User: The target is the Zf-HC2 domain-containing protein from Membranihabitans.

Target sequence: MDNGNLPKSKVQEQISLYLDNALDPDQKQEFQHQIQEDPALSKAVEKEKHFRSLIRNKLDRPKLEPDFVQFIKNNIH

Starting minibinder: NSLSSILRSRIRERVEKRYKEFLEMVEELIEEILEEQRKKNGGKLSSRTRKQAEKVLEQAKEYIKRKIKKSAEEIEKEL

The predicted pose of the binder on its target:
Amino acid sequence: MDNGNLPKSKVQEQISLYLDNALDPDQKQEFQHQIQEDPALSKAVEKEKHFRSLIRNKLDRPKLEPDFVQFIKNNIH
Amino acid sequence: NSLSSILRSRIRERVEKRYKEFLEMVEELIEEILEEQRKKNGGKLSSRTRKQAEKVLEQAKEYIKRKIKKSAEEIEKEL
């Protein structure tokens, strides 16, 4: 209910908890209601979703590509 | 204080995490290669082999940094 008084870092923390499914059921329901009633909060949630997608797509978990593995092997005798 | 500044800080944290993860994987691979060389050479690693491993590690660090920096720059363009 009092979402409008939170500092930006606290709002971002709440959004993270929501998207991580880390809110209990009552907290989640209340936050979902707040999203519906507050266009600025709705935009912030969508920005966080977009940011998470960019991170997932561009800073994915590392993997040693075969060519890179072969480079390492070819250069140590 | 801006949301953009907060997101850039989060990008830097993820970049550092990915760099450490890549480096650990490379170091493990190099250690495996050096152990294979040690077994082939009667328990010894030549000075040449050690120097090659050091050089390859430094090359891998630069490659990893460049790849991750490019990805981070692409994310920042979308902020």
């Amino acid at each position: 209910m009092d979402n409008g008084n939170l500092p930006k870092s606290k709002v971002q923390e709440q959004i993270s908890l929501y998207l991580d499914n880390a809110l209990d059921p009552d907290q989640k329901q209340e936050f979902q209601h707040q999203i519906q009633e507050d266009p600025a909060l709705s935009k912030a949630v969508e920005k966080e979703k977009h940011f998470r997608s960019l991170i997932r797509n561009k800073l994915d978990r590392p993997k040693l590509e075969p060519d890179f593995v072969q480079f390492i092997k070819n250069n140590i005798h | 204080n801006s949301l953009s500044s907060i997101l850039r800080s989060r990008i830097r944290e993820r970049v550092e995490k990915r760099y450490k993860e890549f480096l650990e994987m490379v170091e493990e691979l190099i250690e495996e290669i050096l152990e294979e060389q040690r077994k082939k050479n009667g328990g010894k690693l030549s000075s040449r082999t050690r120097k090659q491993a050091e050089k390859v590690l430094e090359q891998a660090k630069e490659y990893i940094k460049r790849k991750i920096k490019k990805s981070a720059e692409e994310i920042e363009k979308e902020l």

Expert: All structures and binding outcomes here are computer predictions, not measurements.

User: The first mutant carries binder edits L3M, V15I, I33Q and Q37R. On the target, L3 grazes Q12, V15 touches L59, I33 contacts I72, K73 and I76, and Q37 meets H77. How does it rank?

Expert: Worse than the start. I15 keeps its contact, M3 has none, and R37 adds a hydrogen bond to the target's I76 backbone. Q33 loses I72, so a polar side chain may suit that greasy patch poorly.

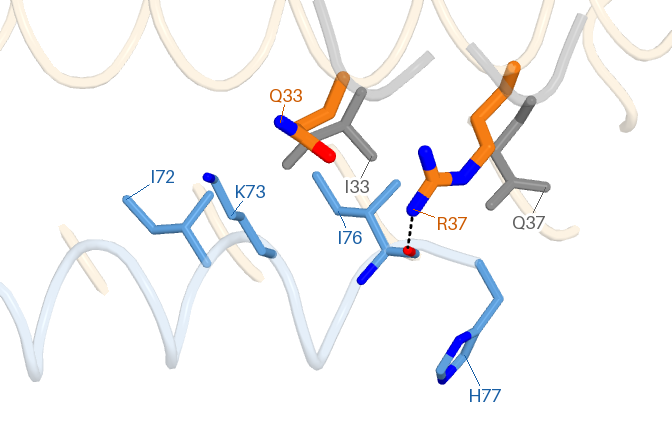
I33Q and Q37R near I72, K73, I76 and H77, with old side chains gray, new ones orange and target residues blue. Throughout, dashed lines are the polar contacts of just the one model drawn; the text follows the consensus of the predictions, so the two can differ.

User: What about R10V, A53F, E78L and L79I? R10 forms a salt bridge with the target's E48 and, like L79, touches F51. A53 grazes I76; E78 meets L54.

Expert: It ranks far worse, with no reliable placement on the target. Valine cannot make the salt bridge, which is one possible cause.

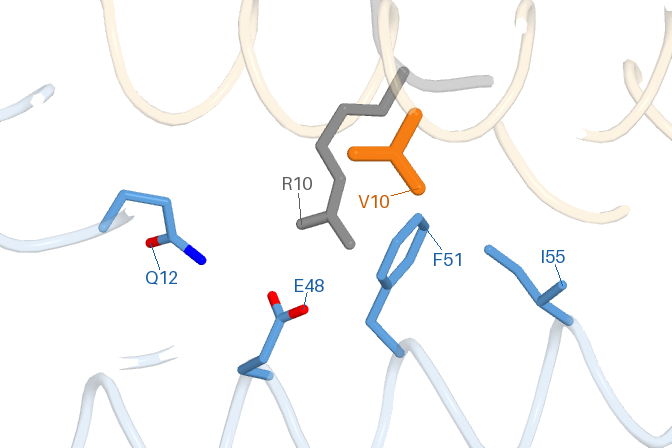
R10V beside target E48 and F51.

User: And M25Q with S71G? M25 lies along target P62 to L64; S71 touches K58 and L59, hydrogen-bonding to the K58 backbone.

Expert: The ranking holds about level. Q25 bonds to the target's P62 backbone, perhaps offsetting the bond G71 loses.

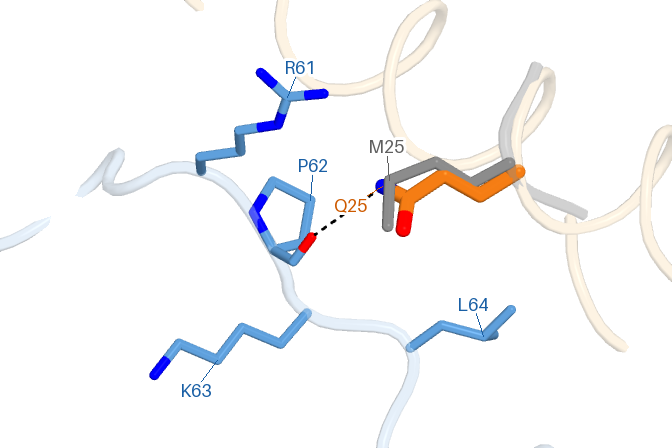
M25Q beside target P62, K63 and L64.

User: Next are L3K, R18M, V56I and I75L. L3 grazes target Q12, R18 bonds to the L59 and D60 backbones, V56 touches I72, N75 and I76, and I75 spans F51, L54, I55, K58 and L59.

Expert: Little changes in rank. K3 nears the target's like-charged K47, M18 trades hydrogen bonds for packing, I56 gains F71 and L75 loses F51. These may balance out.

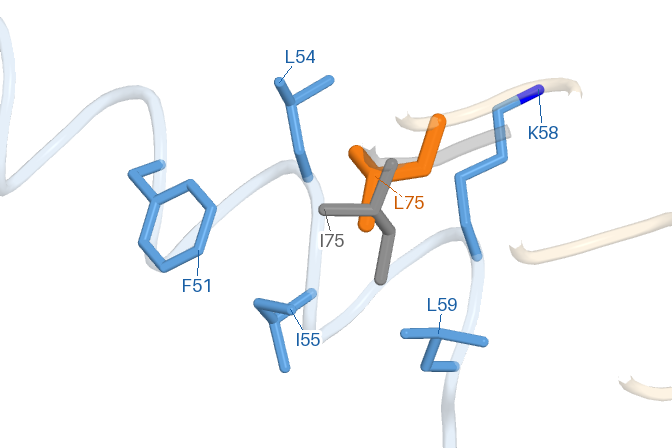
I75L among target F51, L54, I55 and L59.

User: How about F22L, V56P, K67Y and S71Q? F22 touches target P62 and L64, V56 covers I72, K67 pairs with E65, and S71 bonds to K58.

Expert: This ranks worse. L22 loses P62, P56 loses I72, Q71 loses its bond, and Y67 swaps the salt bridge for a hydrogen bond to target R61. Proline may also distort the binder's second helix.

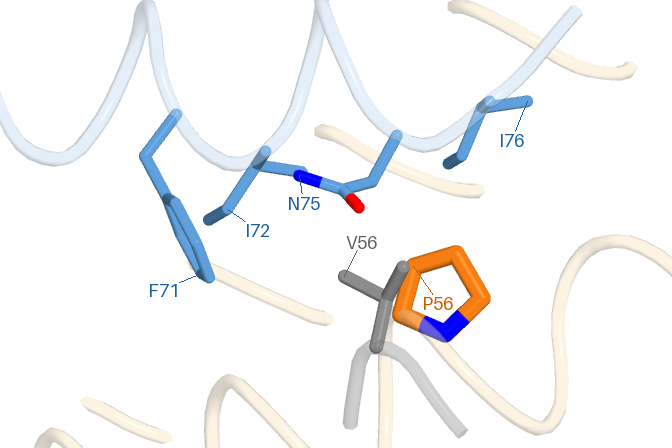
V56P near target I72, N75 and I76.

User: What of R18Y and E78D? R18 bonds to the target's backbone, and E78 rests on L54.

Expert: It ranks about the same. Y18 lies against target L59, D60 and P62, and D78 keeps L54. The arginine's hydrogen bonds appear dispensable.

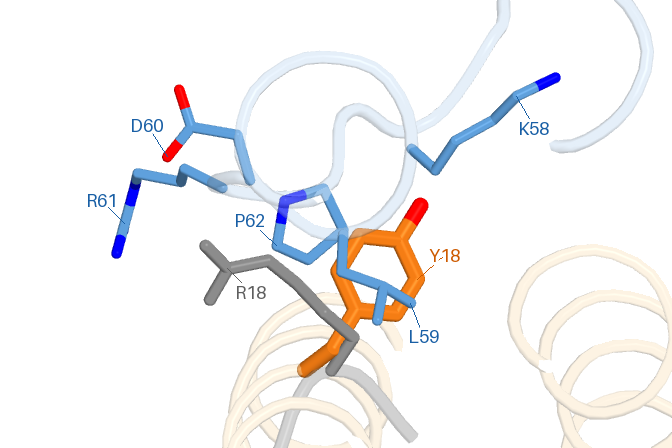
R18Y beside target L59, D60 and P62.

User: Consider R10E, L34V, Y63D and E78Q. The old residues meet target E48, I76 (faintly), F68 and L54, respectively.

Expert: The mutant ranks far worse and has no dependable bound structure. Acids facing the target's acidic E48 and nonpolar F68 could both be unfavorable.

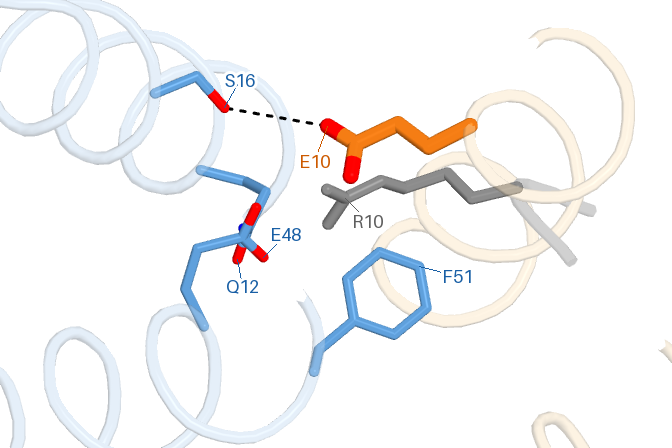
R10E near target E48 and F51.

User: And N1R, E21K, F22L and Y63N? N1 has no steady partner, E21 and F22 touch target P62, and Y63 touches F68.

Expert: There is no real shift in rank. R1 and K21 sit free, L22 only brushes target K63 and L64, and N63 still reaches F68. Neither ring seems essential.

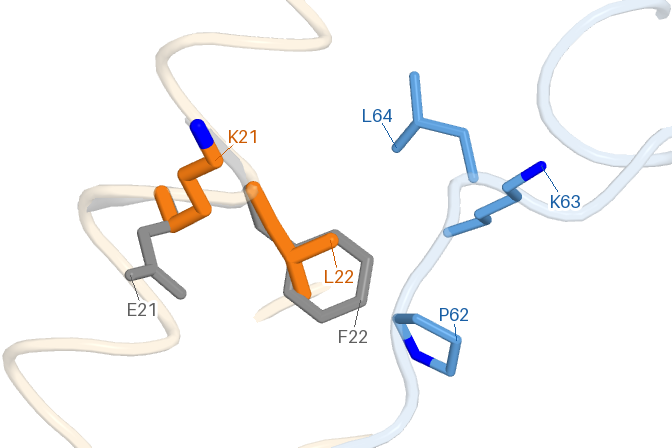
F22L and E21K near target P62, K63 and L64.

User: What about L7F and T49S? L7 rests on target F51; T49 touches H77 and bonds to its backbone.

Expert: This ranks better and becomes the best design so far, so both edits carry forward. F7 touches target K47 as well as F51, S49 keeps the bond, and the binder's Q37 gains bonds to the I76 and H77 backbones. Broader aromatic packing or a closer fit at the target's tail could explain it.

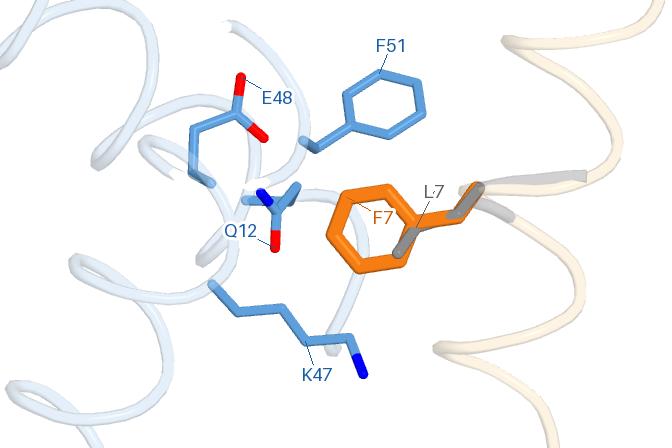
L7F beside target K47 and F51.

User: On that design, what do R14N, R18S, Q59R and I68V do? R14 touches target I55 and L59, R18 bonds to L59 and D60, Q59 grazes F71, and I68 grazes L59.

Expert: They rank better again, and all four join the best design so far. N14 keeps target I55, S18 keeps the L59 bond, R59 settles against F71, and V68 against L59. Shorter side chains may let the helices sit closer, though no edit is isolated.

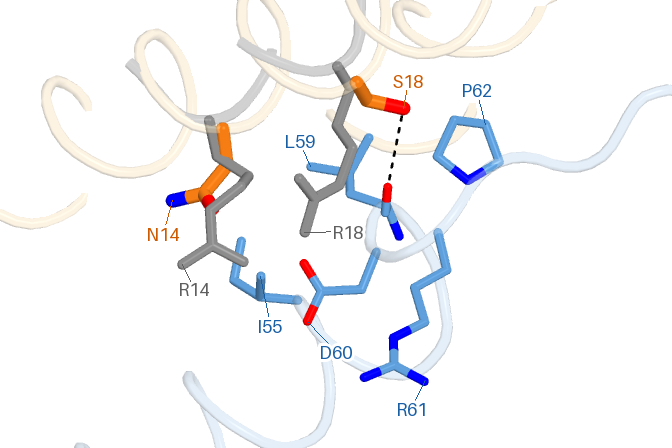
R18S and R14N near target I55, L59 and D60.

User: Next come R10L, Q37S, S49Y and E74M. R10 and E74 pair with target E48 and K58, while Q37 and S49 bond to the tail's backbone.

Expert: It ranks far worse, with no trustworthy placement. Removing two salt bridges at once is a plausible reason.

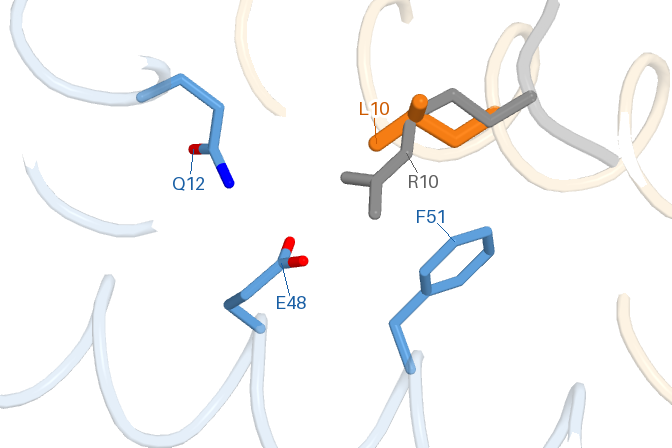
R10L near target E48 and F51, overlaid on the earlier design's pose.

User: And F7I, R10Y, I30Y and I33Y? F7 and R10 share target F51, R10 pairs with E48, and both isoleucines touch I76.

Expert: Again the rank is far worse and the binding mode unresolved. The salt bridge is impossible, and two tyrosines might crowd the target's I76.

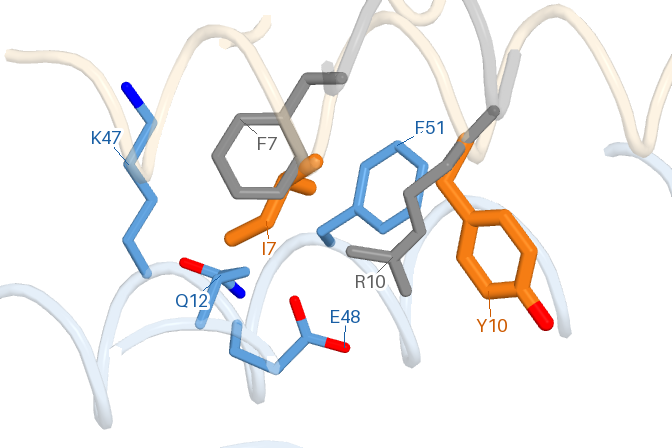
R10Y and F7I near target K47, E48 and F51, overlaid on the earlier design's pose.

User: How about F22L with Y63Q? Both old rings touch target F68, and F22 also meets P62 and L64.

Expert: It roughly ties the best design so far. L22 keeps only P62, Q63 retains F68, and the binder's V26 picks up L64, possibly compensating.

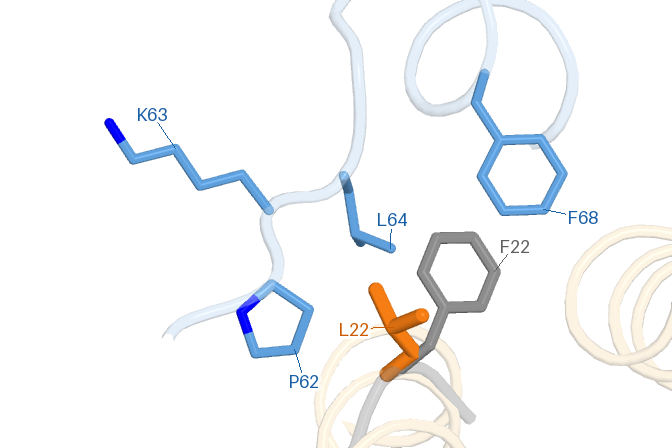
F22L near target P62, L64 and F68.

User: What about R10F and M25W? R10 pairs with target E48; M25 lines P62 to L64.

Expert: This ranks far worse, without a credible complex. Tryptophan may be too bulky, but every mutant replacing R10 has fared this way, implicating its salt bridge even though it never changes alone.

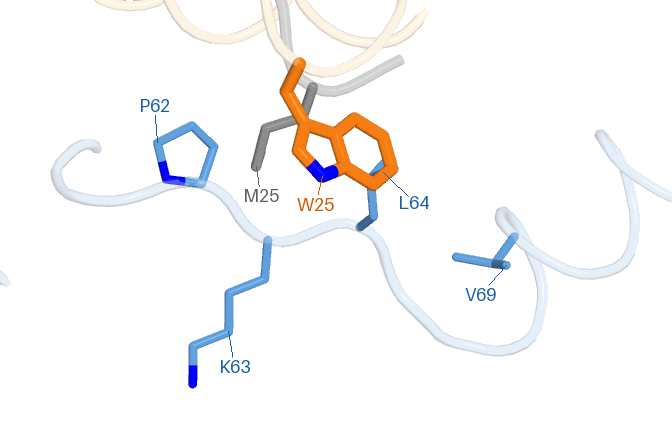
M25W near target P62, K63 and L64, overlaid on the earlier design's pose.

User: Consider V15E, I33M, A53L and R59L. V15 touches target L59, I33 spans I72, K73 and I76, A53 grazes I76, and R59 meets F71.

Expert: The mutant ranks worse. M33 and the binder's new L59 keep their partners, and L53 has none. E15 scarcely reaches the target's L59, perhaps because a charge suits that nonpolar spot poorly.

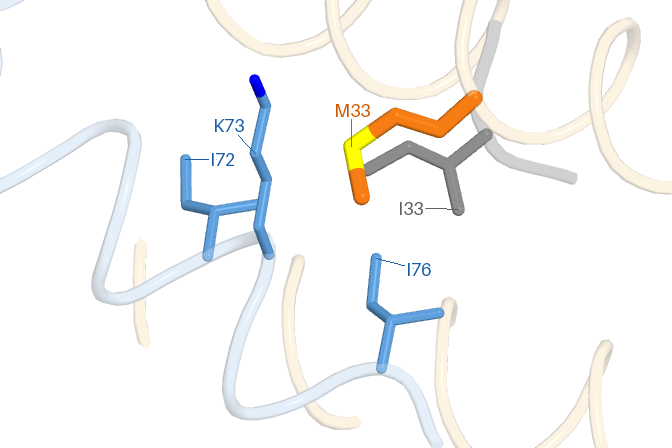
I33M beside target I72, K73 and I76.

User: And F7S with Q52Y? F7 covers target K47 and F51; Q52 touches N75 and I76 and bonds to the H77 backbone.

Expert: It ranks far worse. S7 only skims F51, and Y52 rests on H77 without the bond. Both ends of the interface probably loosen.

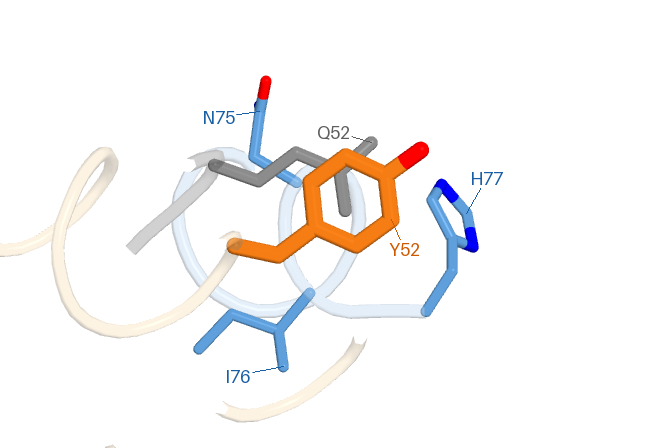
Q52Y near target N75, I76 and H77.

User: What of F22I, Q37F, E74Y and L79V? F22 touches target P62, L64 and F68, Q37 bonds to I76 and H77, E74 pairs with K58, and L79 meets K47 and F51.

Expert: That ranks worse. V79 keeps its contacts, but I22 retains only P62. F37 and Y74 pack without the former hydrogen bonds and salt bridge, a likely cost.

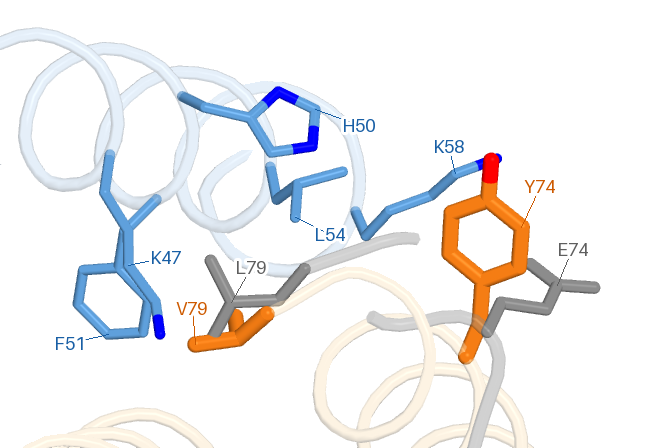
L79V and E74Y near target K47, F51 and K58.

User: Which design is best overall, and what does this target want?

Expert: The design with L7F, R14N, R18S, T49S, Q59R and I68V ranks far better than the start, with a confidently predicted interface.

Final sequence: NSLSSIFRSRIRENVEKSYKEFLEMVEELIEEILEEQRKKNGGKLSSRSRKQAEKVLERAKEYIKRKVKKSAEEIEKEL

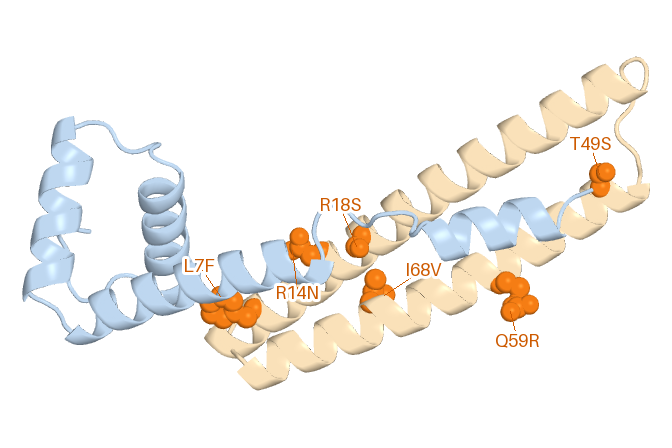
The final complex, with the target pale blue, the binder pale orange and changed side chains as orange spheres.

The predictions favor arginine at binder position 10, facing target E48, and a large nonpolar residue at 7, against F51. They favor nonpolar side chains at 15 and 75 around target L59, and at 33 and 56 around I72 and I76. The binder's Q37, S49 and Q52 supply hydrogen bonds to the target's tail, and E74 complements K58. Short polar residues fit at 14 and 18, while 22 and 63 can do without rings.

With the caveat that edits always come in groups, the predictions argue against replacing R10, shrinking F7 to serine, putting proline or buried charges at nonpolar contacts, and trading the tail's hydrogen bonds for aromatic bulk.